# Editing a nanobody against the HsaB reductase

The target was HsaB, the reductase subunit of a flavin-dependent monooxygenase from Streptomyces, and the binder was a 113-residue nanobody.

Target sequence: MAVGPEAFREFFGSVPTAVAVVTTVGPDGRPLGFTCNAFCSVSLDPALLLVSVDEGSRTLPAVLGSEAFALHLLSAEGGEKLARTFAGRSDWKFDGVAWRRGETVPDCPVLLDGVLAHVECTLERSILAGDHRLLIGRMEQVRMREETRPLLYRRGAFGAWGAAVAETAARP

Starting nanobody: EVQLVESGGGVVQPGGSLRLSCVASRIESLSKFMAWYRQTPGNQRDWLATIYRKGIIFYADSVKGRFTVSRDNAKNTVYLQMNSLRPEDTALYYCRDNSDEYWGQGTLVTVSS

The two are predicted to dock like this:
Amino acid sequence: MAVGPEAFREFFGSVPTAVAVVTTVGPDGRPLGFTCNAFCSVSLDPALLLVSVDEGSRTLPAVLGSEAFALHLLSAEGGEKLARTFAGRSDWKFDGVAWRRGETVPDCPVLLDGVLAHVECTLERSILAGDHRLLIGRMEQVRMREETRPLLYRRGAFGAWGAAVAETAARP
Amino acid sequence: EVQLVESGGGVVQPGGSLRLSCVASRIESLSKFMAWYRQTPGNQRDWLATIYRKGIIFYADSVKGRFTVSRDNAKNTVYLQMNSLRPEDTALYYCRDNSDEYWGQGTLVTVSS
């Protein structure tokens, strides 16, 4: 008996995740991007990360063509608006969004607000896995921002990371 | 400093064909992706096609099936083959290095009956 969609969603919905926006440059030079919570570290040496992307993503062909993307960890302050914007299907996702060209070649859009950190990647590999494609990115440039509280997502709701020690842990 | 030089423009009758060339100078190789645009007086430049170094190609809907882009990396050259030309294709045609935002000077194509 295969696991059905309801059980799959219930299981992964219980997992709190950070939220990211992945960006790349489109074939016409315009910025493209999408919201993602399916990413993780892969390797320290070489420095690799993984992003899992729906095979039907409108942005995926541009990542495969340009062989580059940037991943932005969203902050609790300001990040929810970005997450909702880039999860949508609008052709105007970048309208009213502050961004600049990246520092690596090829350069990807770098979002300026609502982000606690970003990494500019070149595409190392792509692997078809069911209805998704795994993008293995080589991390070329990492920038940590002053904001340190990540935007979180669980069971369809956005939240924020609380203090690392929400209560004083007594050691008598 | 990169210089992009377009050539191959000219006057052609409707239904005719032209092949444009874009040569990049002062670089060791073409950028990872190169694009063609065109511009009519009083309008913004329109994107036509992009070719990536590994051969992935995108076309604007307005030119699909009539225009073909190709690249010769050994010659640092990108080509635009234009078939079944129409009067509305009359424009100044530019190539662009999308990764570095360099533009050529353009080559004029006139399609007149």

The site spanned three stretches of the target: a strand and loop from V25 to G29, a mostly helical patch from P61 to E67, and strand residue R101 with the nearby V105–D107 loop. Numbering runs sequentially along each chain and follows no antibody scheme. All structures and binding outcomes here were computed, and none was measured.

In the starting model, the binder's Y37, W47, T50 and N98 hydrogen-bonded to the backbone of target P27 and D28. Its CDR2 loop covered the helical patch, CDR1 touched target V25 and P106, and CDR3 reached target R101. Each variant was compared with the parent sequence, meaning the best design up to that point. Edits always refer to the binder.

## 1. Y52L/F58E/S99K

Our model estimated that Y52L/F58E/S99K greatly diminished binding. In the parent, CDR2 residue Y52 lay against target P27, G65 and S66, and F58 against target P27 and P61. S99 in CDR3 only grazed target R101 and D107. The variant could not be placed reliably. Losing aromatic rings and putting a charge beside prolines were plausible costs, but no single edit could be blamed.

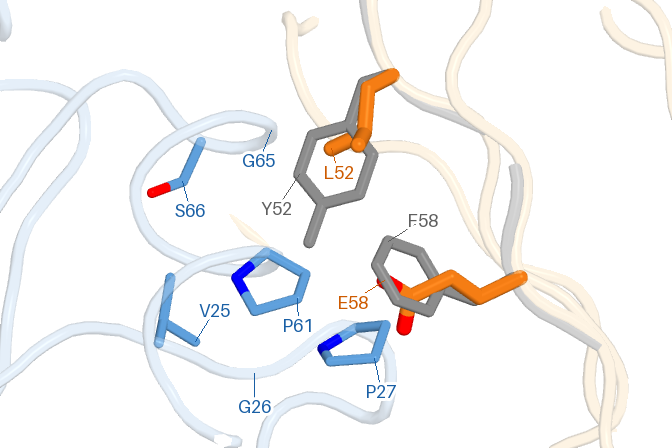
Y52L and F58E, overlaid on the parent's pose near target P27, P61, G65 and S66, with old side chains gray, new ones orange and target residues blue. Here and below, any dashes link polar atoms that lie close in one sampled model; the description keeps to bonds found in a majority of the models.

## 2. R53H/I56M/F58N

Applied to the parent sequence, R53H/I56M/F58N was predicted to strongly disfavor binding. These CDR2 residues had supplied a salt bridge to target E67 (R53), a hydrophobic contact with target L64 (I56) and a ring against the target prolines (F58). No dependable pose emerged. Small, polar asparagine seemed a poor substitute for that ring, though the other edits may also have contributed.

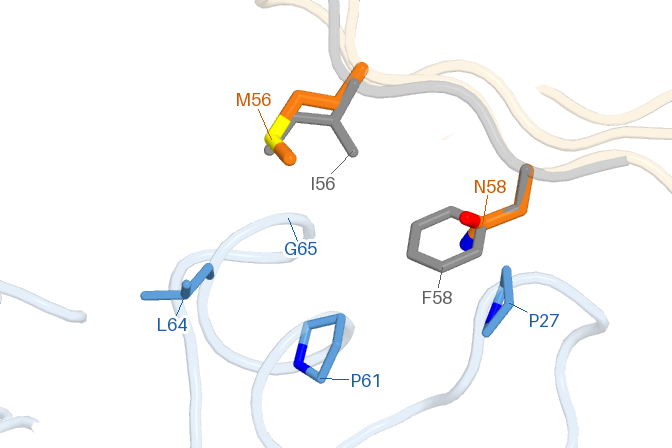
I56M and F58N, overlaid on the parent's pose beside target P27, P61 and L64.

## 3. R53Y

Binding was evaluated for R53Y, which hurt it in the prediction. Tyrosine could not reproduce arginine's salt bridge with target E67, and the complex became too uncertain to read new contacts from. The lost charge might have mattered, but so might the shape of a rigid ring in this part of CDR2.

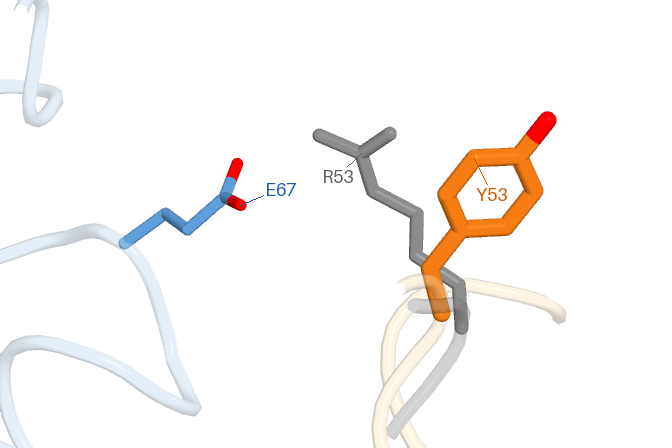
R53Y shown with target E67.

## 4. S99T

The model estimated that S99T left binding about the same. Serine had brushed target R101 and D107, and threonine added only a faint touch on target V105. An extra methyl group at such a loose contact apparently offered little, so the parent was retained.

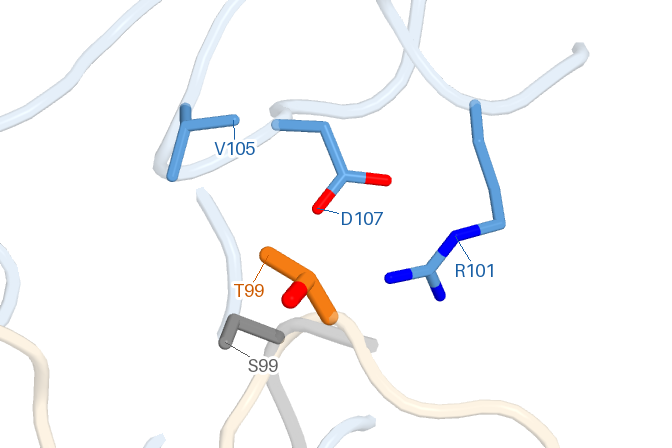
S99T beside target R101, V105 and D107.

## 5. N98L

In the parent background, N98L was expected to disfavor binding. CDR3 residue N98 had hydrogen-bonded to the backbone of target P27, whereas leucine only skimmed target P27 and G29. Binder K32 and F33 picked up contacts with target D107, while R53 lost its salt bridge to target E67. Leucine seemed to give up a polar contact without fitting closely enough to repay it.

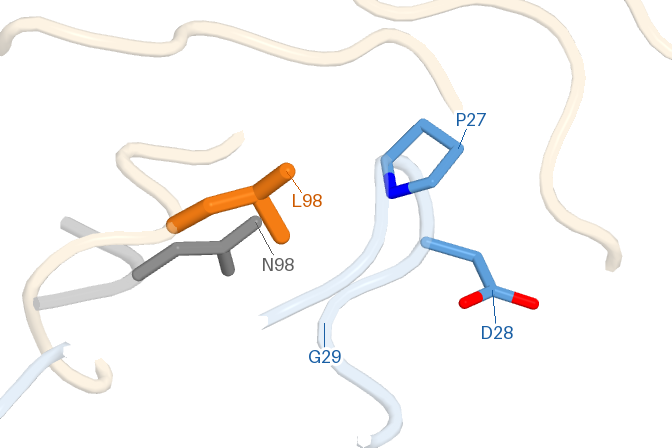
N98L next to target P27, D28 and G29.

## 6. T50H

When binding was computed for T50H, the edit hurt it badly. T50, in CDR2, both rested against target P27 and hydrogen-bonded to its backbone. With histidine there, the model found no convincing arrangement. Histidine can form hydrogen bonds too, but its ring was probably too large to do so from the same spot.

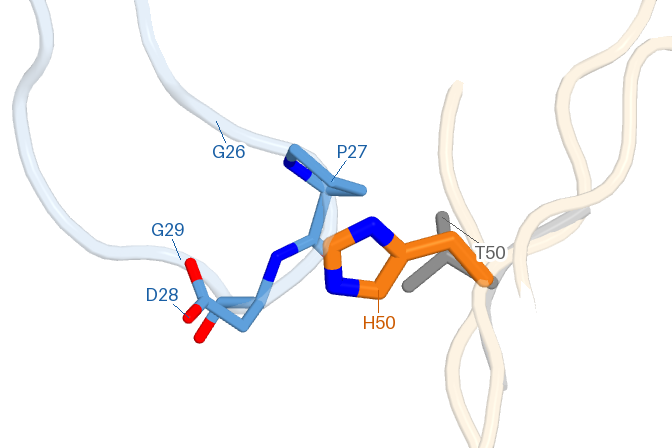
T50H, overlaid on the parent's pose at target G26 through G29.

## 7. K32F/R53L/F58Y

Our model estimated that K32F/R53L/F58Y sharply diminished binding. K32 in CDR1 had leaned on target P106, R53 had paired with target E67, and F58 had covered target P27 and P61. The variant had no trustworthy pose. It removed positive charge near acidic target residues and added a hydroxyl beside the prolines, and those effects could not be separated.

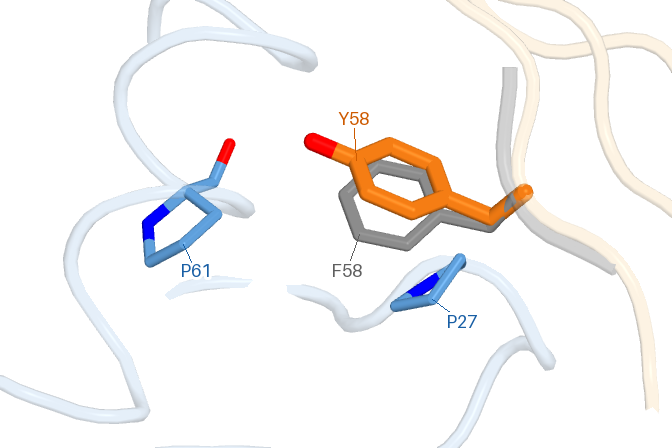
F58Y, overlaid on the parent's pose near target P27 and P61.

## 8. E101G

Applied to the parent sequence, E101G was predicted to be roughly binding-neutral. The binder's E101, in CDR3, had lain against the target's R101 and formed a salt bridge with it. Glycine made no lasting contact, while binder K32 gained a salt bridge to target D107 and F33 also reached that residue. Either the original ion pair was worth little or the new contacts compensated.

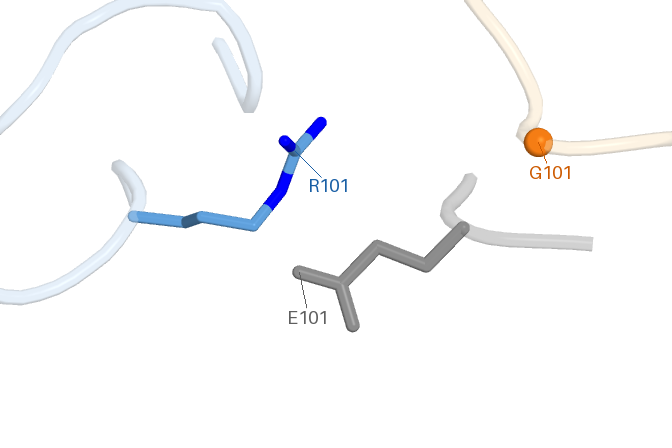
Binder edit E101G opposite target R101.

## 9. N98F

Binding was evaluated for N98F, which neither helped nor hurt appreciably in the model. Phenylalanine lost the hydrogen bond to target P27 but spread across target P27, D28 and G29, and binder K32 gained a salt bridge to target D107. Leucine had produced that bridge too, so the ring's fuller contact may explain why it broke even where leucine had not.

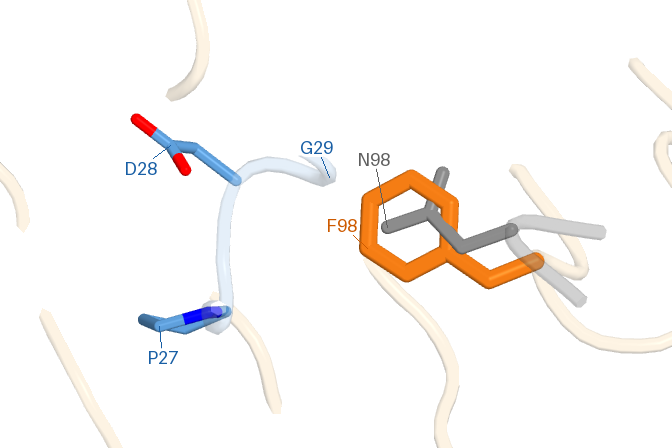
N98F alongside target P27, D28 and G29.

## 10. E101W

The model estimated that E101W made little difference to binding. Tryptophan stayed against target R101 but could not keep the salt bridge. With glycine and tryptophan both tolerated, neither negative charge nor size seemed decisive here. The starting nanobody remained the parent.

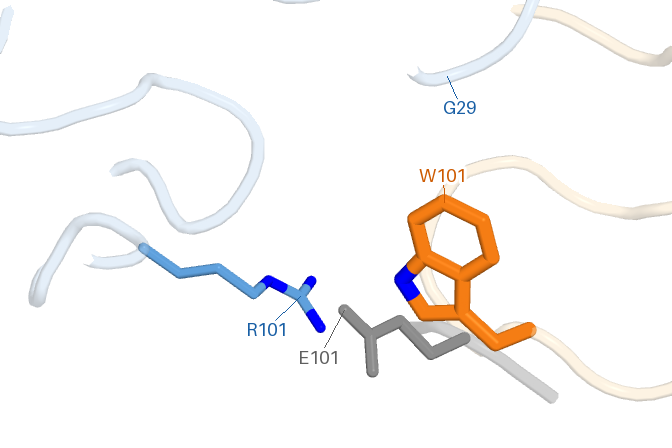
Binder edit E101W near target G29 and R101.

## 11. F33I

Introduced into the parent sequence, F33I was predicted to favor binding. The CDR1 phenylalanine had contacted target V25, whereas isoleucine settled against target S66. The smaller, branched side chain may have seated better beside the helical patch. Binder R53 lost its salt bridge to target E67 despite the overall gain, so that pair was evidently dispensable and did not readily explain the R53Y result. F33I was carried forward.

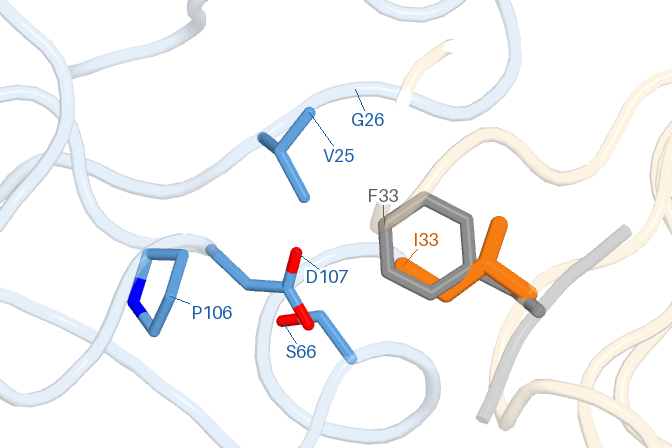
F33I among target V25, G26, S66, P106 and D107.

## 12. N98I/D100H/E101N

Binding was computed for N98I/D100H/E101N, which helped it greatly. In CDR3, I98 traded the hydrogen bond to target P27 for contact with target G29. D100 had made no stable contact, but H100 lay against target V105. N101 still touched target R101, without the salt bridge.

The surroundings shifted too. Binder K32 formed a salt bridge with target E67, and I33 extended to target P106. On the other side of the ledger, binder S99 lost a backbone hydrogen bond to target R101, and binder R96 sat close to that same positive charge. Broader contact with the target's V105–P106 surface may have outweighed those costs, although no edit could be credited alone. All three entered the parent sequence.

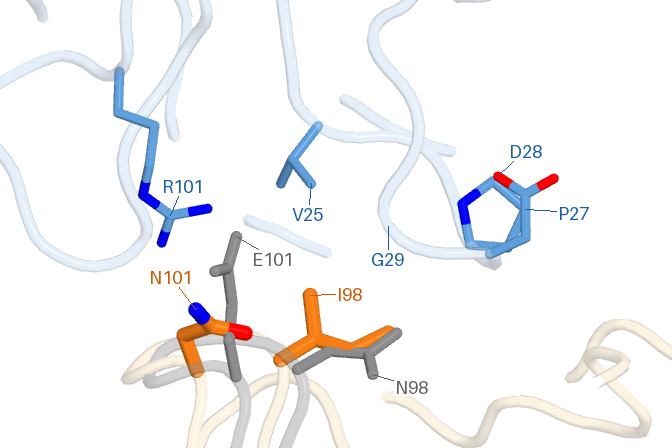
N98I and E101N with target V25, P27, D28, G29 and R101.

## 13. F58L

Our model estimated that F58L diminished binding. Phenylalanine had spanned target P27 and P61, but leucine reached only P27. A new contact between binder I98 and target D28 did not make up the difference. Aromatic faces pair well with proline rings, and this isolated edit suggested that hydrophobicity alone was not enough at position 58.

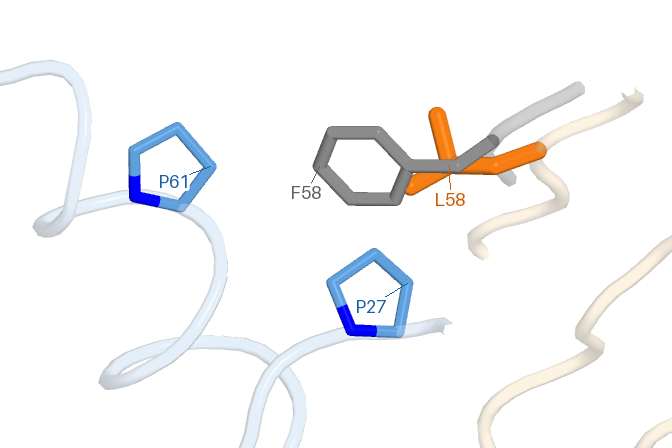
F58L beside target P27 and P61.

## 14. T50I

Applied to the parent sequence, T50I strongly disfavored predicted binding. Isoleucine kept threonine's branching but was larger and had no hydroxyl to offer the backbone of target P27. The model could not settle on a pose. As with histidine, crowding, loss of the hydrogen bond or both could have been responsible.

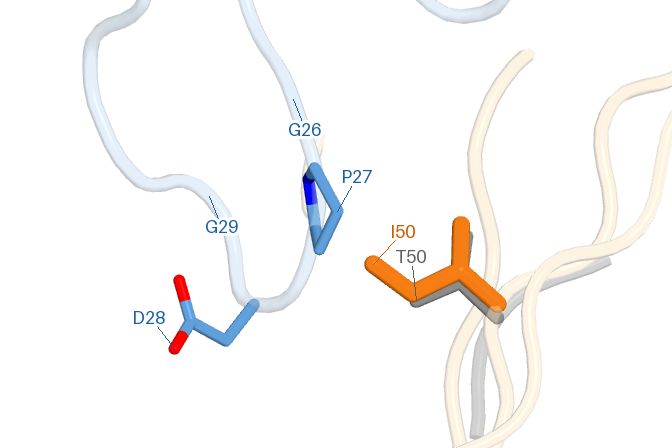
T50I facing target G26, P27, D28 and G29.

## 15. I33V

Binding was evaluated for I33V, which hurt it according to the model. Isoleucine had touched target S66 and P106, while valine, a carbon shorter, kept only S66. Binder S99 also lost its contact with target P106. Binder K32 drew against target E67 and R53 regained its salt bridge there, without rescuing the variant. Position 33 seemed to suit an intermediate size, smaller than phenylalanine but long enough to reach the proline.

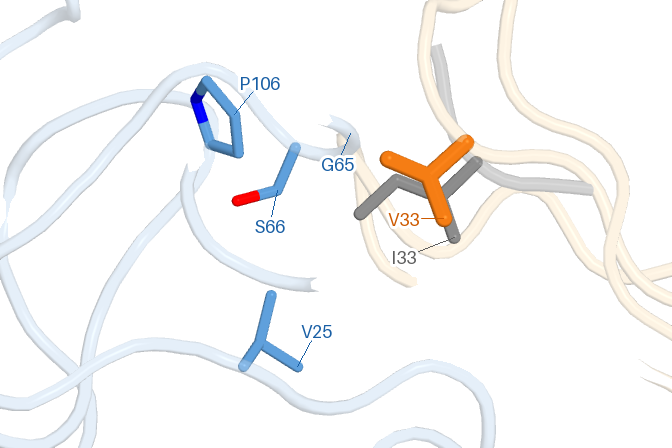
I33V near target V25, G65, S66 and P106.

## 16. N101H

The model estimated that N101H boosted binding. Histidine kept asparagine's contact with target R101 and added a hydrogen bond to target D107. Glutamate, glycine and tryptophan had been about equivalent here in the starting background, so the benefit probably came from a well-placed polar group more than from bulk. N101H joined the parent sequence.

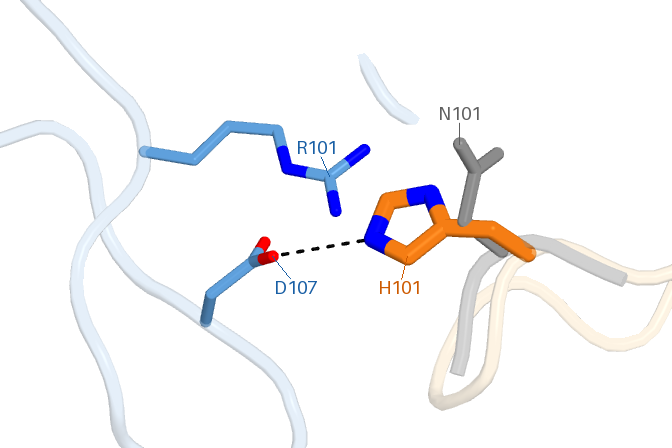
Binder edit N101H with target R101 and D107.

## 17. K32T/Y52S/F58M

In the parent background, K32T/Y52S/F58M was expected to disfavor binding heavily. The edits removed K32's salt bridge to target E67, Y52's ring over target G65 and S66, and F58's ring over target P27 and P61. No reliable complex was obtained. Shorter or more flexible side chains likely left these surfaces poorly covered, though each edit's share was unknown.

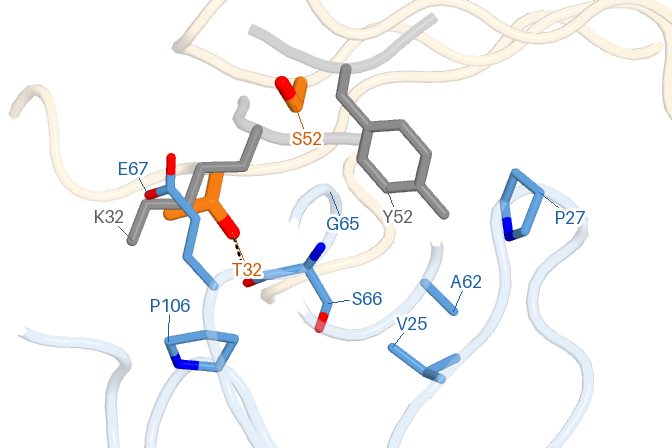
Y52S and K32T near target P27, G65, S66, E67 and P106.

## 18. T50Y

When binding was computed for T50Y, the edit hurt it severely. Threonine's close fit and hydrogen bond at target P27 gave way to an uncertain pose. Tyrosine also carries a hydroxyl, but at the far end of a large ring. Together with histidine and isoleucine, it pointed to a tight space suited to a short polar side chain.

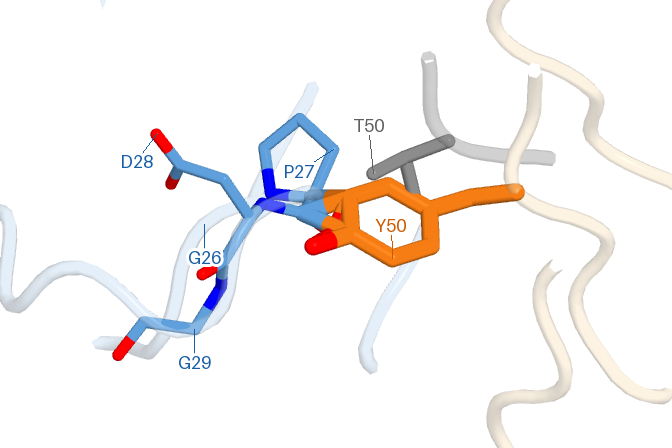
T50Y at target G26, P27, D28 and G29.

## What the predictions favored

The best design carried F33I/N98I/D100H/E101H relative to the start. It had a confidently modelled interface and was predicted to bind far better than the starting nanobody.

Best sequence: EVQLVESGGGVVQPGGSLRLSCVASRIESLSKIMAWYRQTPGNQRDWLATIYRKGIIFYADSVKGRFTVSRDNAKNTVYLQMNSLRPEDTALYYCRDISHHYWGQGTLVTVSS

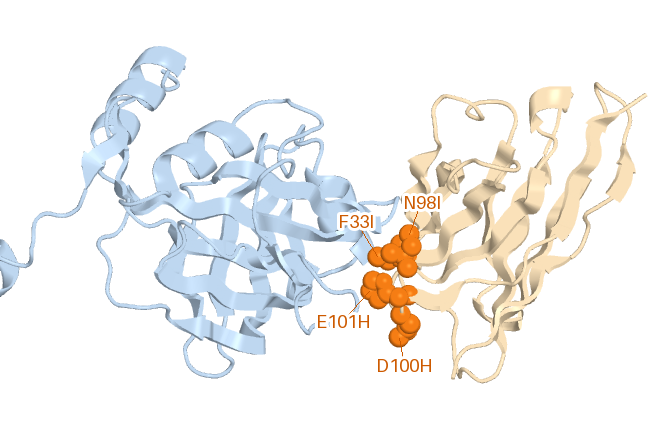
The whole final complex, with the target pale blue, the binder pale orange and side chains that differ from the start as orange spheres.

The predictions favored a close fit around target P27 and D28, where binder Y37, W47 and T50 hydrogen-bonded to the backbone. Position 50 wanted its small threonine, and position 58 a phenylalanine spanning target P27 and P61. Binder Y52 and I56 covered target L64 through S66, while K32 and K54 supplied positive charge to target E67. Those four residues, like Y37 and W47, were never tested individually, so their importance was less certain.

The predicted gains came from CDR1 and CDR3. Position 33 preferred isoleucine, which reached target S66 and P106. Position 101 preferred histidine, lying against target R101 and hydrogen-bonding to target D107. Binder I98 against target G29 and H100 against target V105 were supported only as part of a combined edit.

The changes to avoid, by these predictions, were larger residues at 50, tyrosine at 53, valine at 33, and leucine at 58 or 98. Every combination that replaced F58 also fared very poorly. Salt bridges alone were a weak guide, since those from binder R53 and E101 disappeared as predicted binding improved. The models favored side chains sized to the target's prolines, with polar groups placed where they could reach a partner.